# Shaping a minibinder for a Streptomyces GIY-YIG nuclease

The target is a GIY-YIG nuclease family protein from Streptomyces. Its site combines helical surfaces, a glycine- and proline-rich loop, and a short strand near the C-terminus.

Target sequence: MLRWNSAVSRAVVDLLGDDLTITDPQVRPLQPRIPERLHHVGLYIALGVTYEILYVGMTERMHTAFATGDRLREHLTEQNKRDRWESVVELPLREDLERRQVARLETRVGVLLGRPGGHRPRKSHV

Starting minibinder, 93 residues: MIMLLYPPVETKYGPIEYAVYYDDGRLMISAAGFKNISKEKRKEFIKKVVEIMKKYKNAYIEEYDNSSNFNMEAEEKDIPKIAKKFLKILKSL

Folding the sequences together gives this model.
């Protein structure tokens, strides 16, 4: 399982390029309070206790200033996620991106990290 | 640790995103874009890559709605060969 570290962070930052509105993404704990970062559009990466990359997601909420925080609260209504998700990396993006562009960036980051969308996969042994 | 994001593979069903991750004897090949591909064609693709994967230890596939991860134990020297074979099958969709 891929774990978040500085090399992985660099790869994601390079992939996102000018669409990313910050320069140095930070790992932020989800407890005791979900982080609040002011942005409307972004990606986020949920991490486990040893920085396992658990989920790559997107949000686009022009009606709220804390789009990622709101999305994370929705995820954390599920006990499985509350039990496993320890921290998050927020990746704010340019607000002028269309939803399909944000979805494409989510797919590219997800493929790079082997975590497209975070649902439990159907596993089959070869 | 190797992390490579390839240019998307163009198919008649649209682009397929493709990446390779390798660390400590474990190879993971990730592809996304399968939502526009019939279940029958995706199954045919999976059968073809299984023929490659069965040569390697602890090989398994993780399937999501739009993507698949192909995991196997491999030596670093074999990665270009494995990745090229997977790309050839993807390009044949």
């Amino acid at each position: 399982m891929l774990r978040w570290n500085s090399a992985v962070s660099r790869a994601v930052v390079d992939l996102l390029g000018d669409d990313l509105t910050i320069t140095d993404p930070q790992v932020r704990p989800l407890q005791p309070r979900i982080p609040e970062r002011l942005h409307h559009v972004g990606l986020y990466i949920a991490l486990g206790v040893t920085y396992e990359i658990l989920y790559v997601g997107m949000t686009e909420r022009m009606h709220t200033a804390f789009a990622t925080g709101d999305r994370l609260r929705e995820h954390l209504t599920e006990q499985n996620k509350r039990d496993r998700w320890e921290s998050v990396v927020e990746l704010p993006l340019r607000e002028d991106l269309e939803r399909r562009q944000v979805a494409r960036l989510e797919t590219r980051v997800g493929v790079l990290l082997g975590r497209p969308g975070g649902h439990r996969p159907r596993k089959s042994h070869v | 640790m190797i992390m490579l994001l390839y240019p998307p593979v163009e198919t008649k069903y649209g682009p397929i995103e493709y990446a390779v991750y390798y660390d400590d004897g474990r190879l993971m090949i990730s592809a996304a874009g399968f939502k526009n591909i019939s279940k029958e064609k995706r199954k045919e693709f999976i059968k073809k890559v299984v023929e490659i994967m069965k040569k390697y230890k602890n090989a398994y596939i993780e399937e999501y709605d739009n993507s698949s991860n192909f995991n196997m134990e491999a030596e670093e020297k074999d990665i270009p060969k494995i990745a090229k074979k997977f790309l050839k099958i993807l390009k044949s969709l």

The binder's sheet lies against target helix residues including Val8, Arg108, Val111 and Leu112. It also meets the target loop from Gly114 to Pro121, and its fourth strand pairs with the target strand from Arg122 to His125. All structures and binding effects here come from computation, not experiment. Each round mutates the running best, initially the starting design.

## M1Q+E17I+N69T

Is this variant predicted to bind worse than the running best? Yes, far worse, and it has no reliable pose. Beforehand, binder Met1 touches target Val8, binder Glu17 forms salt bridges with target Arg104 and Arg108, and binder Asn69 hydrogen-bonds to target Gly114. Isoleucine cannot form salt bridges, a plausible cost, but the three effects cannot be separated.

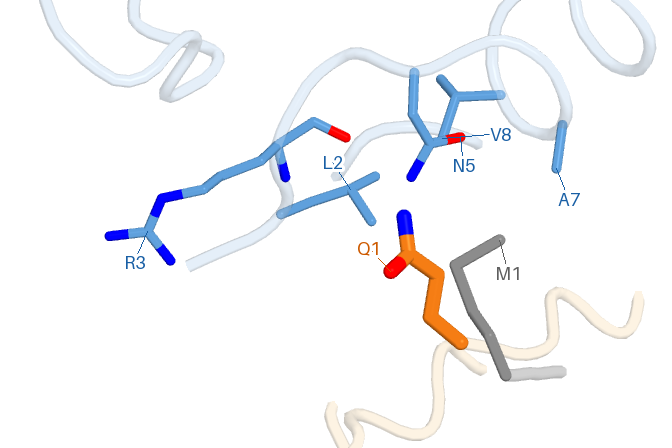
M1Q is overlaid on the earlier pose near target Ala7 and Val8, with the old side chain gray, the new one orange and target residues blue. Here and below, any dashes link polar atoms that lie close in one sampled model; the text counts only contacts that most of the models share.

## Y60H+N69S

Is Y60H+N69S a gain or a loss for predicted binding? Seemingly a loss. On the binder's fourth strand, His60 keeps tyrosine's contact with target Lys123 but loses target His125. On the fifth, Ser69 makes no lasting contact, perhaps being too short to reach the backbone of target Gly114. Either change could be responsible.

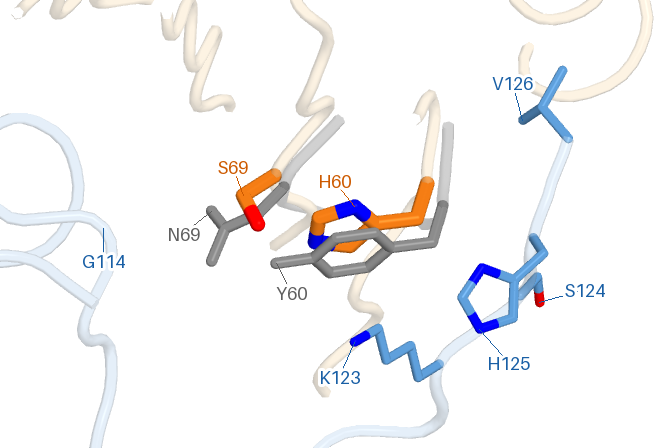
Y60H and N69S appear with target Gly114, Lys123 and His125.

## E17F

Does predicted binding rise after E17F? No, it falls sharply, leaving the binder's placement uncertain. This lone mutation on the second strand removes the negative charge facing target Arg104 and Arg108. Like isoleucine earlier, phenylalanine offers only hydrophobic surface, which suggests that the charge pairing matters.

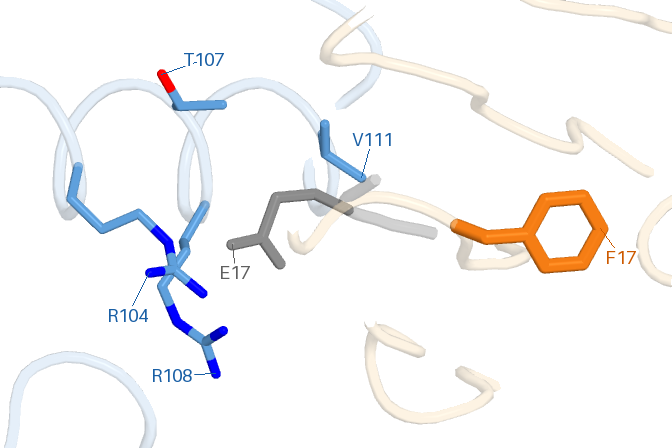
E17F is overlaid on the earlier pose beside target Arg104, Arg108 and Val111.

## A59Q+Y64H

Is A59Q+Y64H expected to bind worse than the running best? Yes, much worse, with no dependable pose. Binder Ala59, in a loop, lies against target Val126 and shares a backbone hydrogen bond with it. Binder Tyr64 hydrogen-bonds to target Arg115 and touches target Pro116, His119 and Pro121. Glutamine may crowd the first spot, or histidine underfill the second.

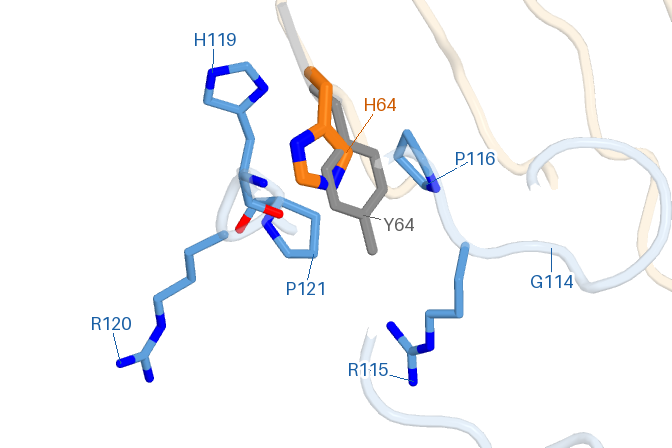
Y64H appears with target Arg115, Pro116, His119 and Pro121.

## E62W

Would you call E62W a predicted gain or loss? Seemingly a large loss. Binder Glu62, on the fourth strand, rests against target Pro121. Tryptophan may be too bulky there, although without a trustworthy pose the cause stays open.

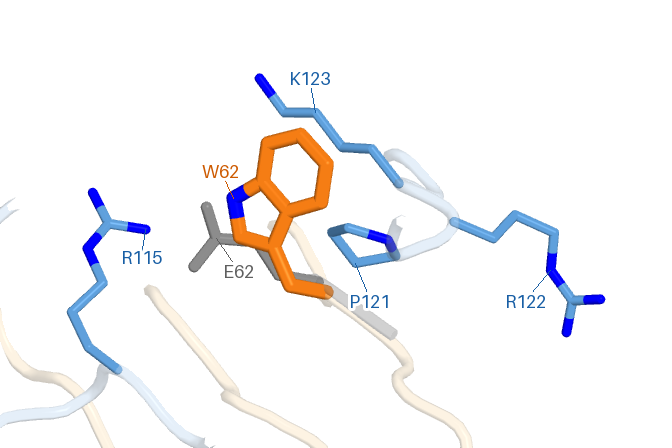
E62W appears with target Arg115, Pro121 and Lys123.

## E63K+S67E

Does modelled binding rise after E63K+S67E? Yes, it rises, and this becomes the running best. Binder Lys63 keeps the backbone hydrogen bond to target Arg122 and now packs against it, despite their like charges. Binder Glu67 retains serine's contact with target Pro116 and adds target Val111, while binder Tyr64 loses target His119. The added packing may outweigh the costs, but neither mutation can be credited alone.

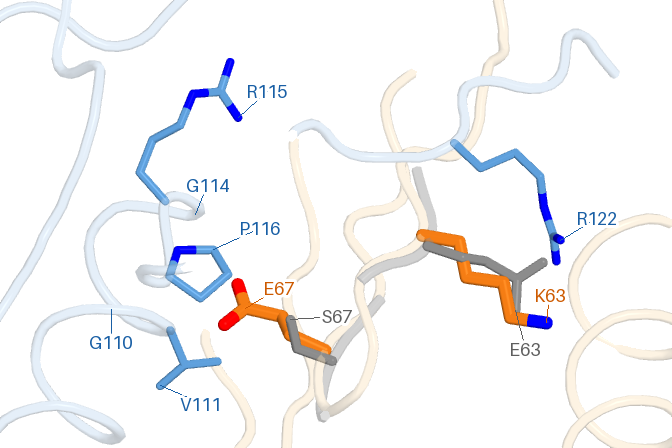
E63K and S67E appear with target Val111, Pro116 and Arg122.

## M3K+K63E

Is M3K+K63E computed to bind worse than the running best? Yes, far worse, and no convincing pose emerges. Binder Met3, on the first strand, sits among target Val8, Ala11 and Leu112, a hydrophobic patch that probably suits charged lysine poorly. K63E also undoes part of the previous round, so the blame may be shared.

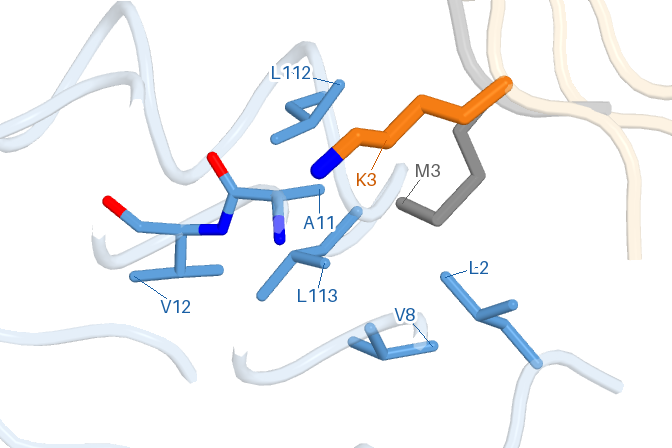
M3K is overlaid on the earlier pose near target Val8, Ala11 and Leu112.

## Y18W+K63Y+Y64W

Is this trio a gain or a loss for predicted binding? Seemingly a loss. Binder position 18 only grazes target Val111 with either ring. Binder Tyr63 removes the like-charge pairing with target Arg122 and reaches target Ser124, while binder Trp64 adds packing and a hydrogen bond to target His119. Elsewhere, some contacts form and others vanish, including binder Met3 with target Val8. These mixed changes do not clearly explain the result.

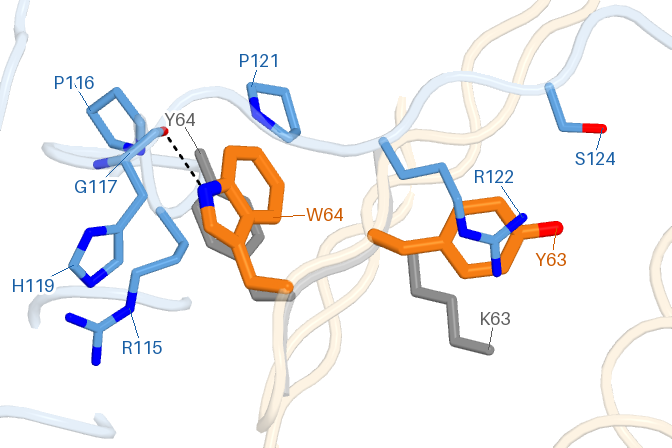
Y64W and K63Y appear with target Pro116, His119, Pro121 and Arg122.

## N69V

Does predicted binding rise after N69V? No, it falls steeply, and the pose becomes unreliable. Valine has no polar side-chain group to replace the hydrogen bond from binder Asn69 to the backbone of target Gly114. The threonine and serine variants also fare poorly, consistent with a need for both the reach and the polarity of asparagine.

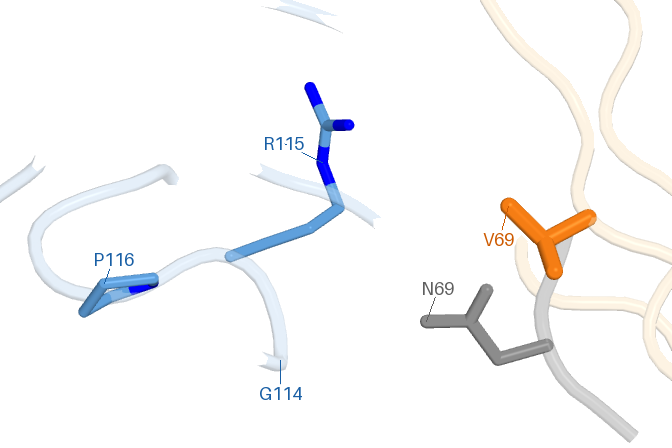
N69V appears with target Gly114, Arg115 and Pro116.

## P8Y+K54I

Is P8Y+K54I predicted to bind worse than the running best? Yes, far worse, with no settled pose. Beforehand, binder Pro8, in a loop, only brushes target Arg108, and binder Lys54, in the first helix, scarcely meets target Val126. Such faint contacts do not explain the drop; the binder's own fold may be affected.

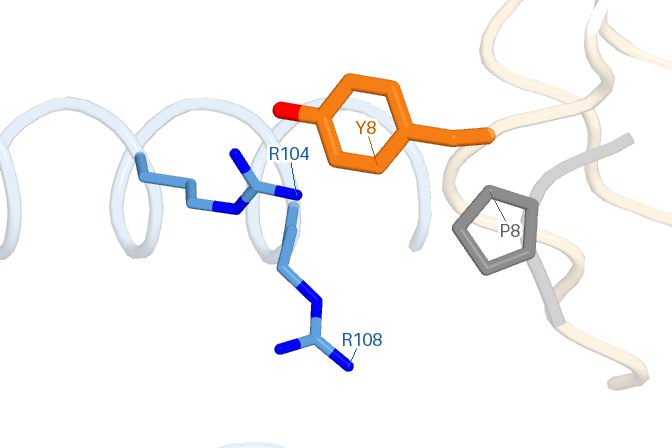
P8Y appears with target Arg104 and Arg108.

## M3F+I61T+Y64V

Would you expect a gain or a loss from M3F+I61T+Y64V? Seemingly a large predicted loss, and the binder cannot be placed reliably. Three packing sites change together: binder Met3 by target Leu112, binder Ile61 by target Val126, and binder Tyr64 by target Pro116 and Pro121. Phenylalanine is stiffer, threonine more polar and valine smaller than the residues they replace, and any could contribute.

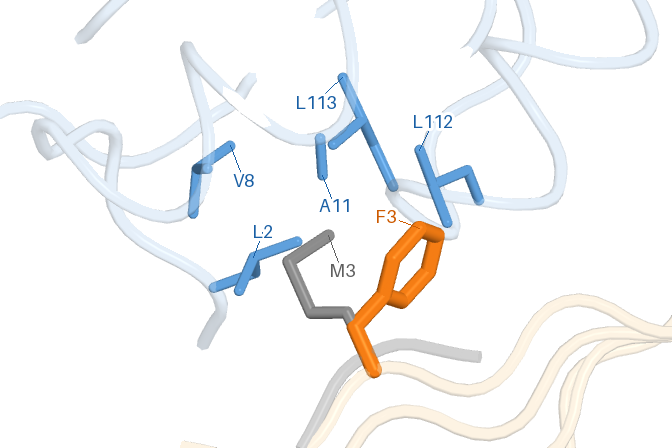
M3F is overlaid on the earlier pose near target Val8, Ala11 and Leu112.

## K63Y+Y64W+E67S

Does computed binding rise after K63Y+Y64W+E67S? Yes, it rises greatly, and all three mutations carry forward. Binder Tyr63 keeps the backbone bond and packing with target Arg122, without lysine's repulsion. The broader ring of binder Trp64 covers target Gly117 as well as Pro116 and Pro121. Restored binder Ser67 gives up target Val111 but hydrogen-bonds to the backbone of target Pro116.

The same two aromatics lose when accompanied by binder Trp18 and Glu67, so the residue at one or both of those positions evidently matters.

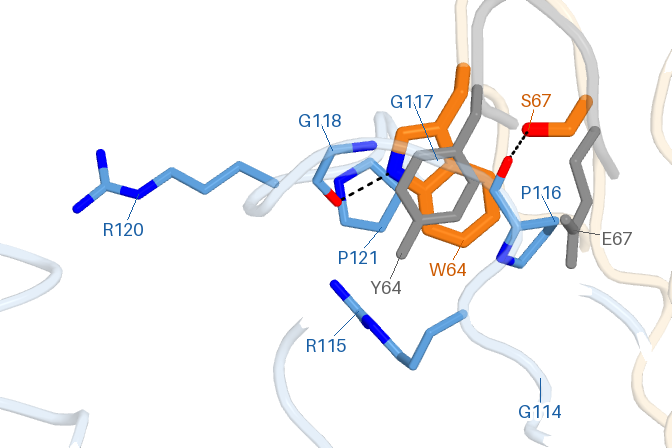
Y64W and E67S appear with target Pro116, Gly117 and Pro121.

## I61T

Is I61T expected to bind worse than the running best? Yes, worse. Binder Thr61 preserves the strand pairing with target Ser124 and even adds a hydrogen bond to its backbone, but loses isoleucine's packing against target Val126. Hydrophobic contact seems worth more here than the extra polar bond.

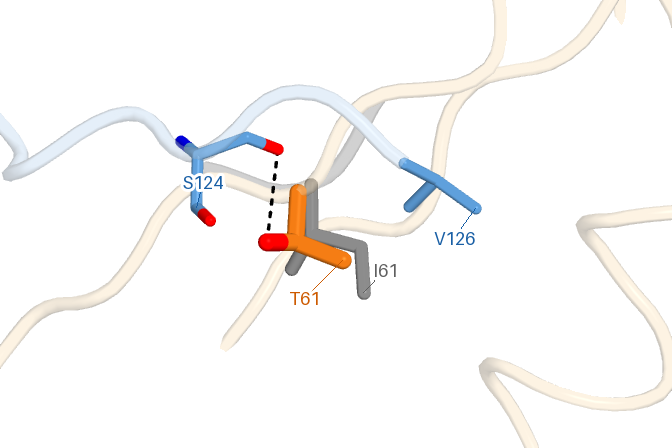
I61T appears with target Ser124 and Val126.

## L4I+N69I

Is L4I+N69I a gain or a loss for modelled binding? Seemingly a large loss. Binder position 4 loses its faint touch on target Leu112. Binder Ile69 lies against target Gly114 and Pro116 but lacks asparagine's hydrogen bond, and the bond from binder Ser67 to target Pro116 disappears too. This fits the other results at position 69, though L4I may contribute.

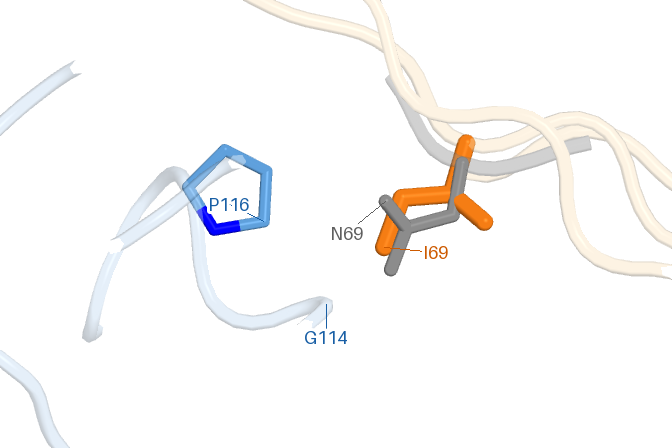
N69I appears with target Gly114 and Pro116.

## M28K+A32S

Does predicted binding rise after M28K+A32S? No, it falls a long way, leaving no credible pose. On the binder's third strand, Met28 rests on target Gly114, while Ala32 skims target Thr107, Val111 and Pro116. Both replacements add polarity near largely nonpolar surfaces, which may be unfavorable, but neither is tested alone.

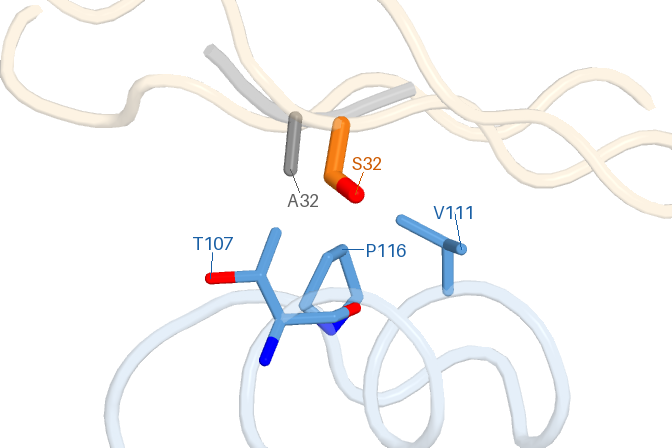
A32S is overlaid on the earlier pose near target Thr107, Val111 and Pro116.

## Y21K

Is Y21K predicted to bind worse than the running best? No, it is better, and the mutation is kept. Binder Tyr21, on the second strand, touches target Leu2. Lysine instead lies against target Leu112 and hydrogen-bonds to the backbone of target Val111, while binder Asn69 regains packing with target Gly114. Carbonyls near a helix's end often lack partners, which may explain why a long side chain tipped with an amine suits this spot.

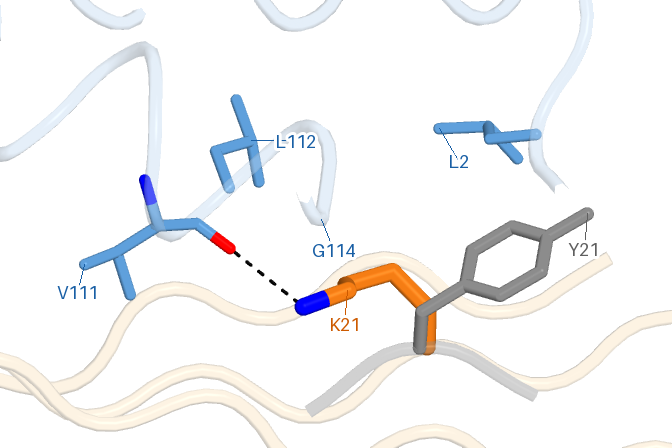
Y21K appears with target Leu2, Val111 and Leu112.

## K21Y+I61V+Y63E

Would you call K21Y+I61V+Y63E a predicted gain or loss? Seemingly a large loss. Binder Tyr21 returns to target Leu2, surrendering lysine's contacts, and the shorter binder Val61 no longer reaches target Val126. Binder Glu63 trades packing on target Arg122 for a salt bridge, which does not rescue the combination.

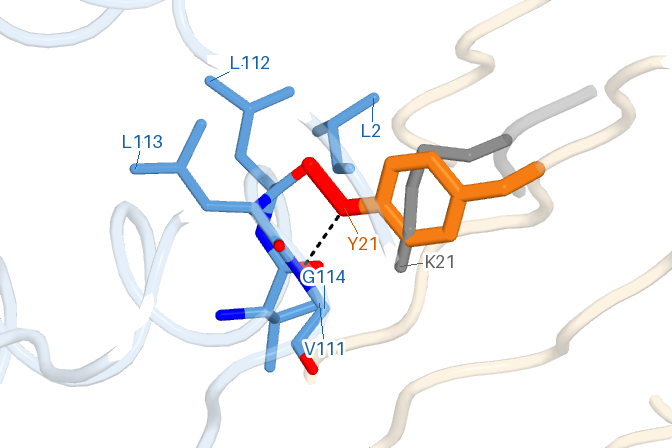
K21Y appears with target Leu2, Val111 and Leu112.

## Y21K+E63Y+Y64W: what this target wants

The overall best comes from the Y21K round. It differs from the start by Y21K+E63Y+Y64W and is predicted to bind far better, with a confidently modelled interface.

Final sequence: MIMLLYPPVETKYGPIEYAVKYDDGRLMISAAGFKNISKEKRKEFIKKVVEIMKKYKNAYIEYWDNSSNFNMEAEEKDIPKIAKKFLKILKSL

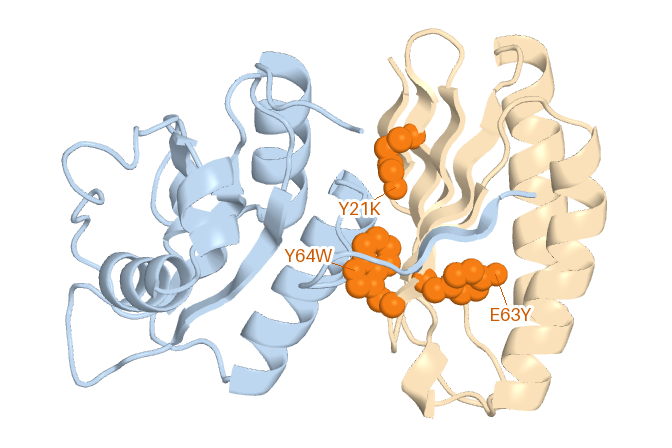
The final complex shows the target in pale blue and the binder in pale orange, with side chains that differ from the start as orange spheres.

Against the target's helices, the predictions favor an acidic binder Glu17 facing target Arg104 and Arg108, and binder Lys21 reaching the backbone of target Val111. Binder Met3, Leu5 and Ala19 supply hydrophobic packing, though none is tested alone.

Along the target's loop, they favor binder Asn69 and Ser67 as backbone hydrogen-bond partners, with a broad aromatic Trp64 against the target prolines. Along the target's strand, they favor backbone pairing supported by hydrophobic binder Ile61 on target Val126 and aromatic binder Tyr63 on target Arg122. The evidence for binder positions 63, 64 and 67 comes only from combinations.

In the binder, the predictions argue against hydrophobic replacements for Glu17 or Asn69, tryptophan at 62, and a smaller or more polar residue at 61. More tentatively, they disfavor lysine in place of Met3 or Met28. An added hydrogen bond or salt bridge should always be weighed against the packing it displaces.